# Designing a minibinder against 2-phospho-L-lactate guanylyltransferase

A loop tryptophan is the landmark of this site on 2-phospho-L-lactate guanylyltransferase from Actinomycetes, with a phenylalanine and several arginines nearby. Every structure and binding effect described here was predicted by computation, not measured.

Target sequence: MIVPVKSTARAKSRLRLDPADRRRLAVAMARDTVSAVSGAAVVGRTVLVVEEAADGVSLATGPGIEVFLTRTAELNDAIRDGLTAPGLGPDDPVAVLPADLPSLTPDELAQALGRAAGHRSCVVPDRAGTGTTLLTAQTPALLHPRYGLGSFRAHVEHGAWPLRLPGRSGLRRDVDRVDDLASVTGPHTLAVLGRLGVDRPGLAG

Starting binder: MKVIDSFKVGDINAVTLQDDDGRVYFVAIDTSGEEPEIFVQDENGDYIEMDPDNPHTEEELVEEVKKYLSQ

Co-folded model of the target and the binder:
């Protein structure tokens, strides 16, 4: 599993929070995401691709997690850098998951990966249906990362079969806007939201 | 119902449909196996059976795509 983590200094600018709160929330979400990945027994190896070593130290808290330092801030290049991690063979299955899924559970990930294994490549649409959360391939050569605006369509155009998951799945519930926080279940993320005063107008629970 | 976009990659055929009211649907069909796999989502990223206000069925939309692909 390759988990690219953007620099926490620049994370989640769309949340419209002050920079320190955005950073705390981004770290909390990444911790909840990585915890779910580590808890999924079918994931034998996780490569955290980070721009700064300090982010790797704070996030690499479970079994099977390796930190890979990248020089690029571009997400798809960071994913490609993670594919160069030592010990990855040309026949090894690969998957990519962003670190903004604070409601993801290990069971949801394991079930999706089991279904994805039947296809050369798979894509899971994000909350809006236009972006991407999980991207899988049976080999590194079949992985064609096109994360960004309109990425769901772009991944299908490059051979990824779209997996049908319910909208309530933690694999579809990425956080990009403040409204996305209303139903979050991740414990590190909830703790940060508690410190920020979650009873804001517009946060529906 | 009209096709506003389509593409094919390997055994995956993907078609975007628009109805007369401007509703948009994305339909993908994988024909690699004996039985085709199907994916349908509406303009909000939801499955059609989850939206009570949706005037179409997945079967209807899949049949429209199959007609288009047979041309």

The 71-residue binder laid its strands across that tryptophan, W161, and the target helix carrying F152, R153, V156 and E157. Residues numbered above 100 belong to the target, and all others to the binder. In each trial, a script made one or more swaps in the incumbent, the best design so far. Swaps were carried forward only when the variant became the incumbent.

## Trial 1: F39W

F39, on binder strand 4, lay against the target's F152, W161, P162, L163 and R164. Tryptophan here was predicted to be strongly deleterious. No reliable pose emerged, perhaps because the larger ring could not fit among these neighbors.

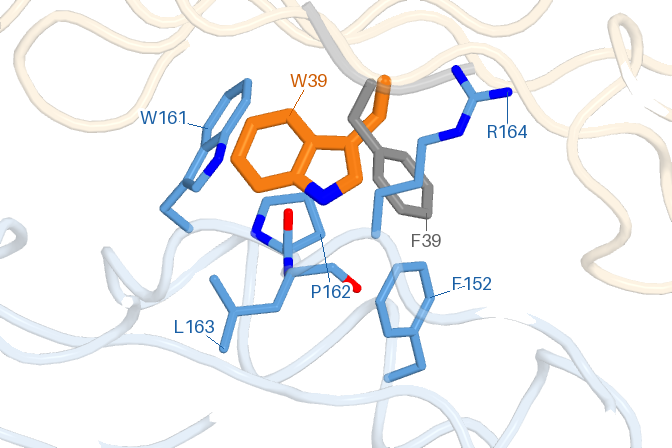
F39W is laid onto the earlier pose, with the old side chain gray, the new one orange, and target F152 and W161 through R164 blue. Throughout, dashed lines are the polar contacts of just the one model drawn; the description keeps to bonds found in a majority of the models.

## Trial 2: F26M

On strand 3, F26 touched the target's F152 and R153. Methionine was expected to reduce affinity. It reached only F152, the pose shifted, and binder I12 lost G159. A flexible chain may have braced the helix less well than a ring.

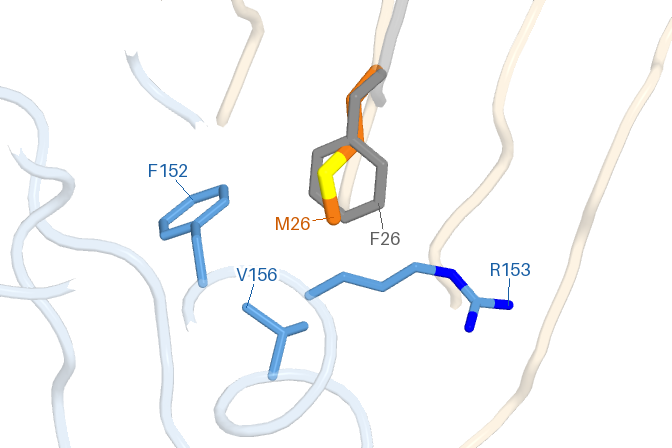
F26M is shown with target F152, R153 and V156.

## Trial 3: Y47W

The binder's loop residue Y47 rested on R164 and L165 and hydrogen-bonded to the L165 backbone. The swap was predicted to be beneficial, and the variant became the incumbent. W47 kept those interactions and also reached P166, suggesting that its broader ring covered more of the target loop.

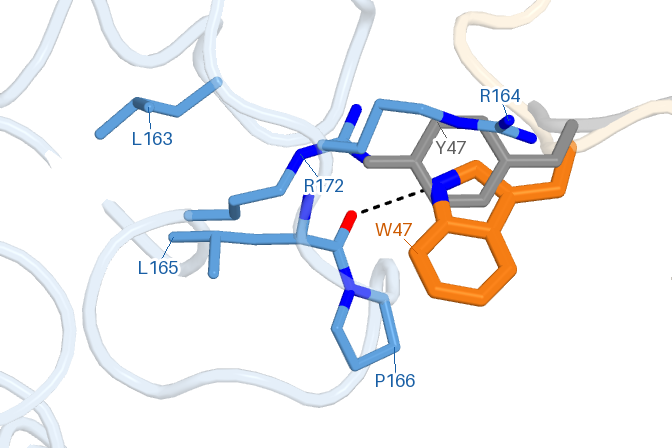
Y47W is shown with target L163 through P166 and R172.

## Trial 4: I12Y+E43W+W47T

I12, on strand 2, contacted G159 and W161. In the binder's loops, E43 grazed A128 and W47 covered R164 through P166. By the model, this variant was far less likely to bind. It had no dependable pose. Losing the W47 ring is a plausible cause, but so is the added bulk elsewhere.

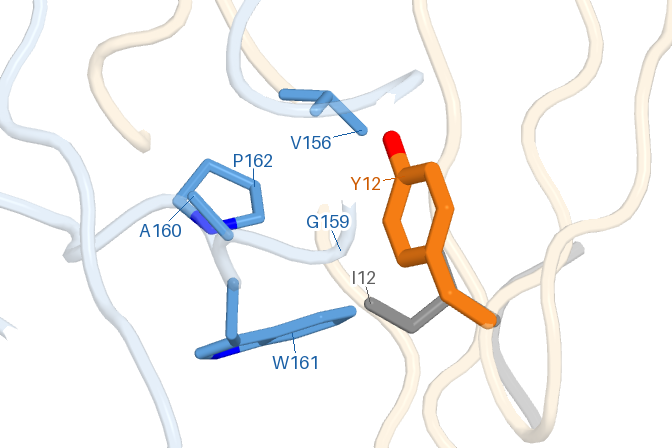
I12Y is laid onto the earlier pose beside target V156 and G159 through P162.

## Trial 5: A28Y

The methyl group of A28, on strand 3, touched W161. Tyrosine was expected to reduce affinity sharply. The binder could not be placed with confidence. With binder F39 also against W161, there may have been too little room for the ring, or no partner for its hydroxyl.

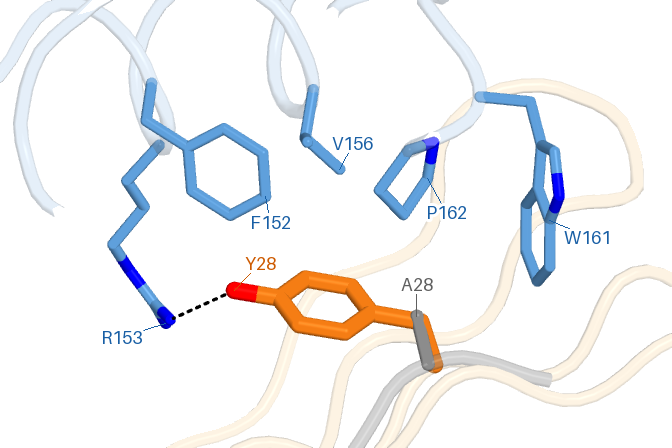
A28Y is shown with target F152, R153, V156, W161 and P162.

## Trial 6: D5L

D5, on strand 1, formed a salt bridge with R153. Leucine was predicted to be deleterious. It only brushed the arginine, which instead hydrogen-bonded to binder T16 and touched F26. These gains apparently did not make up for the lost charge pair.

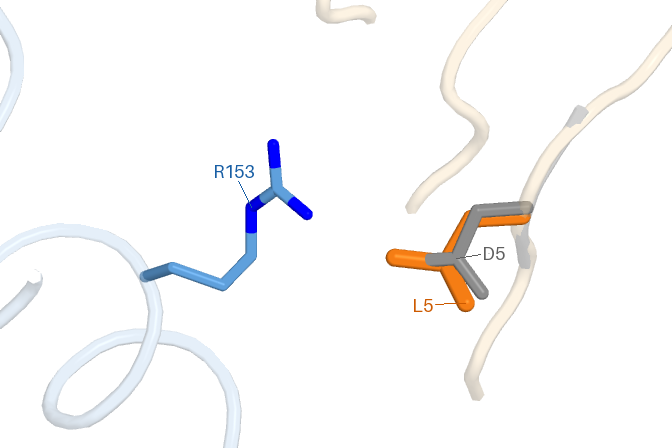
D5L is shown with target R153.

## Trial 7: I12A+D46T

I12 sat against G159 and W161, while D46, in a loop, paired with R127. Together the swaps were expected to reduce affinity greatly. A12 retained only W161, T46 had no stable partner, and binder G45 lost its backbone hydrogen bond to R172 amid other rearrangements. Either reduced nonpolar coverage or the missing salt bridge could have been responsible.

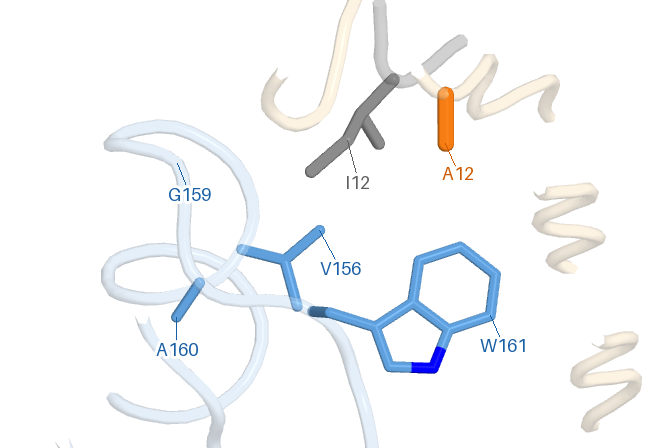
I12A is shown with target V156, G159, A160 and W161.

## Trial 8: N13R+I38Y+W47F

N13, on strand 2, had no lasting target contact, I38, on strand 4, skimmed W161 and R164, and W47 lay along R164 through P166. The combination was predicted to be strongly deleterious. R13 found no partner and Y38 just grazed W161. F47 merely brushed R164, and its ring cannot donate a hydrogen bond to L165. That loss is a likely contributor, though it was not tested alone.

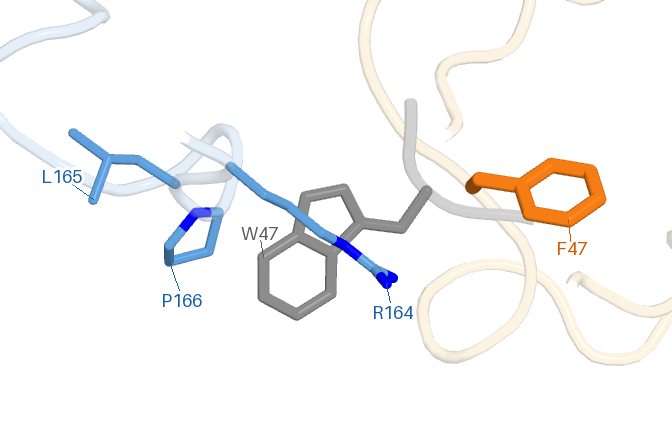
W47F is shown with target R164, L165 and P166.

## Trial 9: G45H+E58D

The backbone of loop residue G45 hydrogen-bonded to R172, and E58, on the binder's helix, formed a salt bridge with R164. The model made this variant much less likely to bind. It adopted a different pose, with H45 against R120 and D58 disengaged. The loop may need glycine's flexibility, or aspartate may be too short to reach R164.

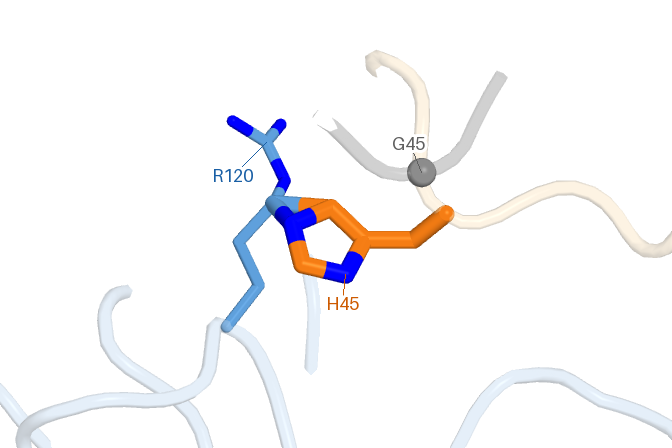
G45H is shown near target R120, with the old binder laid onto the new pose.

## Trial 10: F26Q+E58R

In the incumbent, F26 leaned on F152 and E58 paired with R164. These swaps were expected to reduce affinity severely. No trustworthy pose was found. Putting a polar group beside F152 and a positive charge beside R164 could each have hurt.

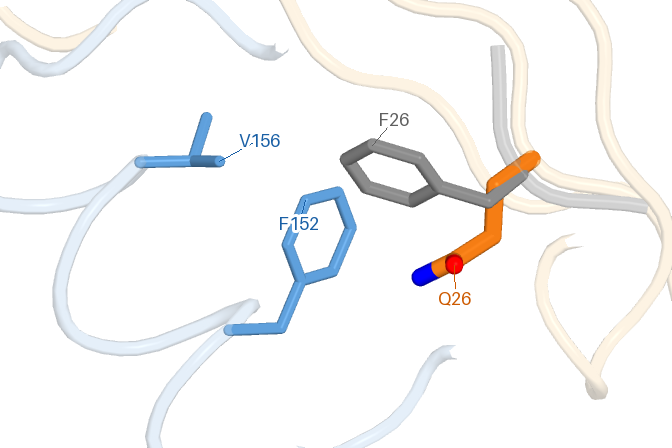
F26Q is laid onto the earlier pose beside target F152 and V156.

## Trial 11: V9A+Q41E+D46N

V9, on strand 1, touched E157 and G159, Q41, on strand 4, hydrogen-bonded to the G129 backbone, and D46 paired with R127. The set was predicted to be neutral, so the incumbent stayed. A9 kept E157 and E41 gained a salt bridge with R172, while the bridges from binder positions 46 and 49 disappeared. Gains and losses may have cancelled.

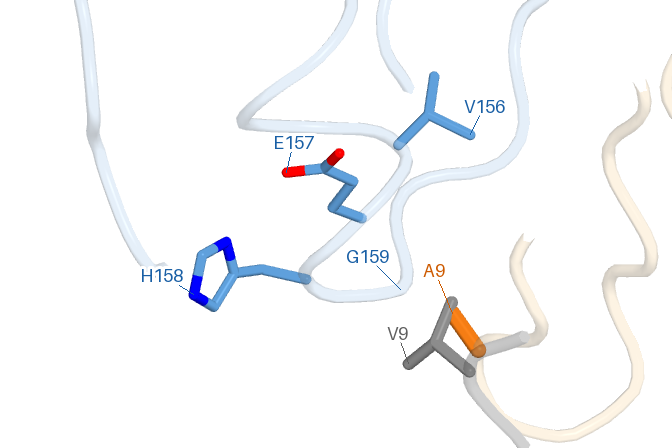
V9A is shown with target V156 through G159.

## Trial 12: F7Y+F26L

F7, on strand 1, spanned R153, V156 and E157, and F26 met F152 on the same helix. This pair left the design far less likely to bind, by the model. Without a credible pose, contacts cannot tell whether the added hydroxyl or the lost ring mattered more.

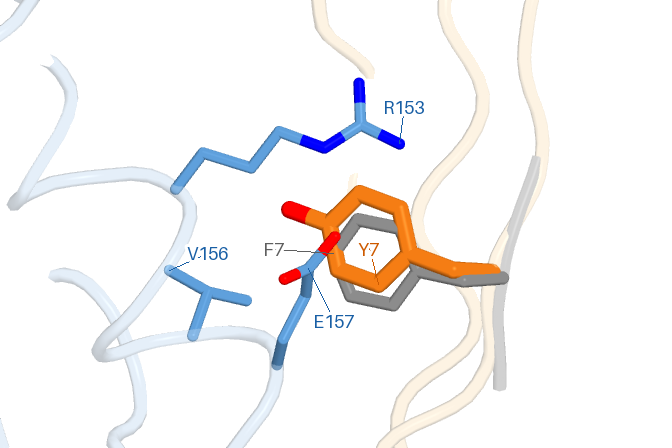
F7Y is laid onto the earlier pose beside target R153, V156 and E157.

## Trial 13: A28V+E49A

A28 touched W161, and loop residue E49 formed a salt bridge with R164. The swaps were predicted to be deleterious. V28 added contacts with V156 and P162, but A49 let go of R164. The D5 salt bridge and the W47 hydrogen bond also vanished, so polar losses may have outweighed the extra packing.

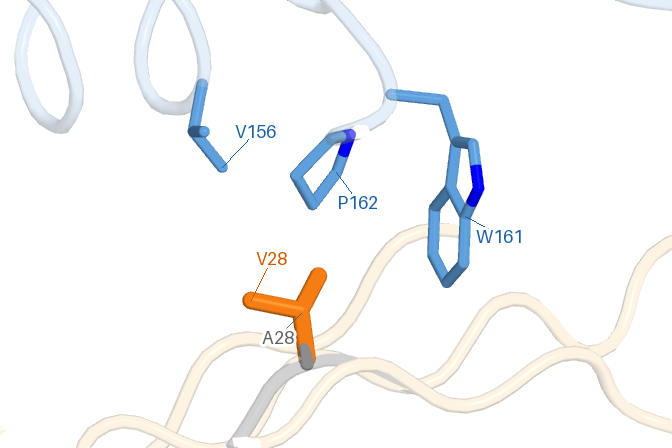
A28V is shown with target V156, W161 and P162.

## Trial 14: V9A+F39A

V9 contacted E157 and G159, while F39 lay among F152 and W161 through R164. The two alanines were expected to enhance affinity, and both entered the incumbent. A9 kept E157, and A39 kept W161, P162 and R164. Binder I38 gained a backbone hydrogen bond to R164 and Q41 reached F152, although W47 lost some packing and E58 its salt bridge. Removing the ring may have let strand 4 settle closer. V9A had also appeared in a neutral set, which points toward F39A without isolating it.

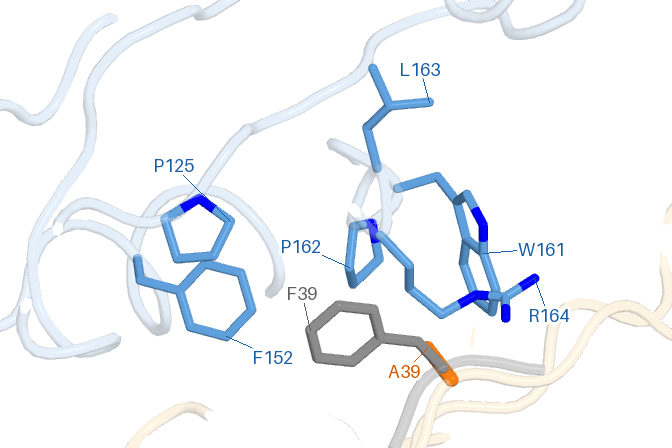
F39A is shown with target P125, F152 and W161 through R164.

## Trial 15: A9I+A39T+E49D

A9 touched E157, A39 sat against W161, P162 and R164, and E49 paired with R164. The trio was predicted to be highly deleterious. No convincing pose remained. Branched threonine may have disturbed the close fit of strand 4, though the bulkier I9 or shorter D49 could also be responsible.

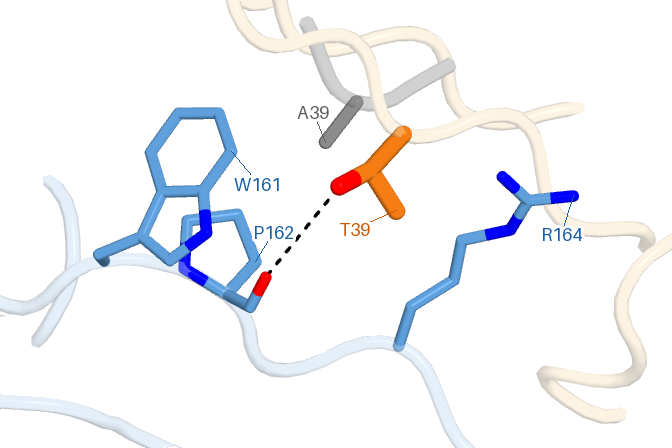
A39T is laid onto the earlier pose beside target W161, P162 and R164.

## Trial 16: A28F+G33K+Q41M

A28 touched only W161, loop residue G33 had no regular partner, and Q41 met F152 and the G129 backbone. By the model, this variant was more likely to bind, and it became the incumbent. F28 nestled among F152, V156, W161 and P162, M41 lay against G129 and F152, and K33 only grazed G118. Binder E58 regained its salt bridge, while F26 left the target helix. F28 may have used space freed by F39A, which could explain the contrast with A28Y, but no swap here was tested alone.

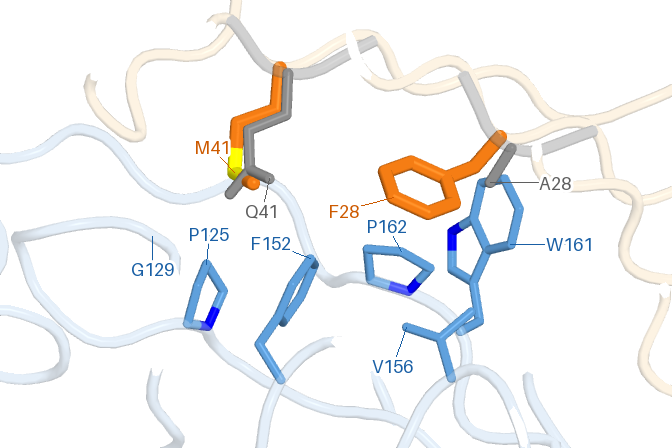
A28F and Q41M are shown with target P125, G129, F152, V156, W161 and P162.

## Trial 17: M41S

M41 stretched from strand 4 to G129 and F152. Serine was expected to reduce affinity greatly. It made no lasting target contact, probably because it was too short and polar to cover the F152 ring.

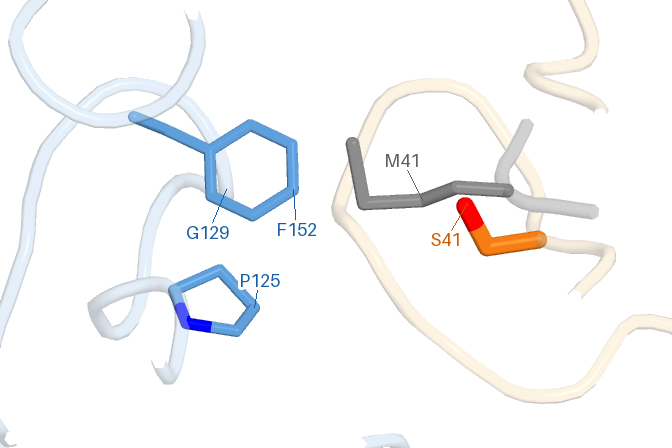
M41S is shown with target P125, G129 and F152.

## The best design: V9A+A28F+G33K+F39A+Q41M+Y47W

The incumbent from trial 16 was the best overall. It had a confidently predicted interface and, by the model, was far more likely to bind than the starting design.

Final binder: MKVIDSFKAGDINAVTLQDDDGRVYFVFIDTSKEEPEIAVMDENGDWIEMDPDNPHTEEELVEEVKKYLSQ

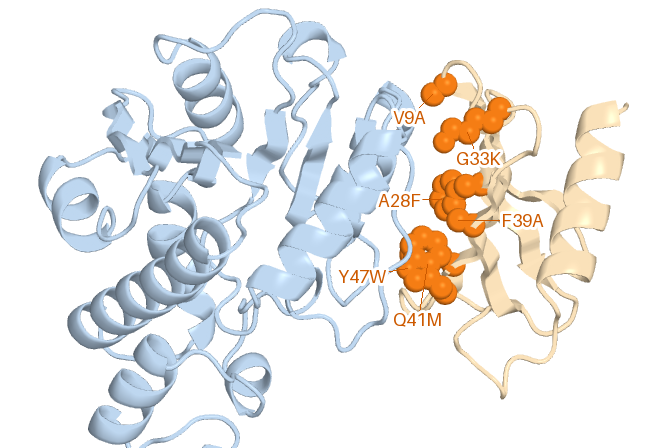
The final complex is shown with the target pale blue, the binder pale orange, and side chains that differ from the start as orange spheres.

## What this target wants from a binder

The predictions favor nonpolar coverage of the target's W161 and F152, supplied by binder I12, a phenylalanine at 28 and a long side chain such as methionine at 41. Placement of bulk appears to matter: the favored design paired a ring at 28 with alanine at 39.

Around that center, they favor F7 against the target helix and tryptophan at 47, which offers both a broad surface and a hydrogen bond to the L165 backbone. The target's arginines are best met by D5 at R153, E49 and E58 at R164, and the G45 backbone at R172.

Single swaps argue against tryptophan at 39, leucine at 5, serine at 41 and, at least while F39 is present, tyrosine at 28 or methionine at 26. Less certainly, combined swaps argue against shrinking I12 or W47, replacing F7 or G45, and shortening, removing or reversing the charge of the glutamates that face R164.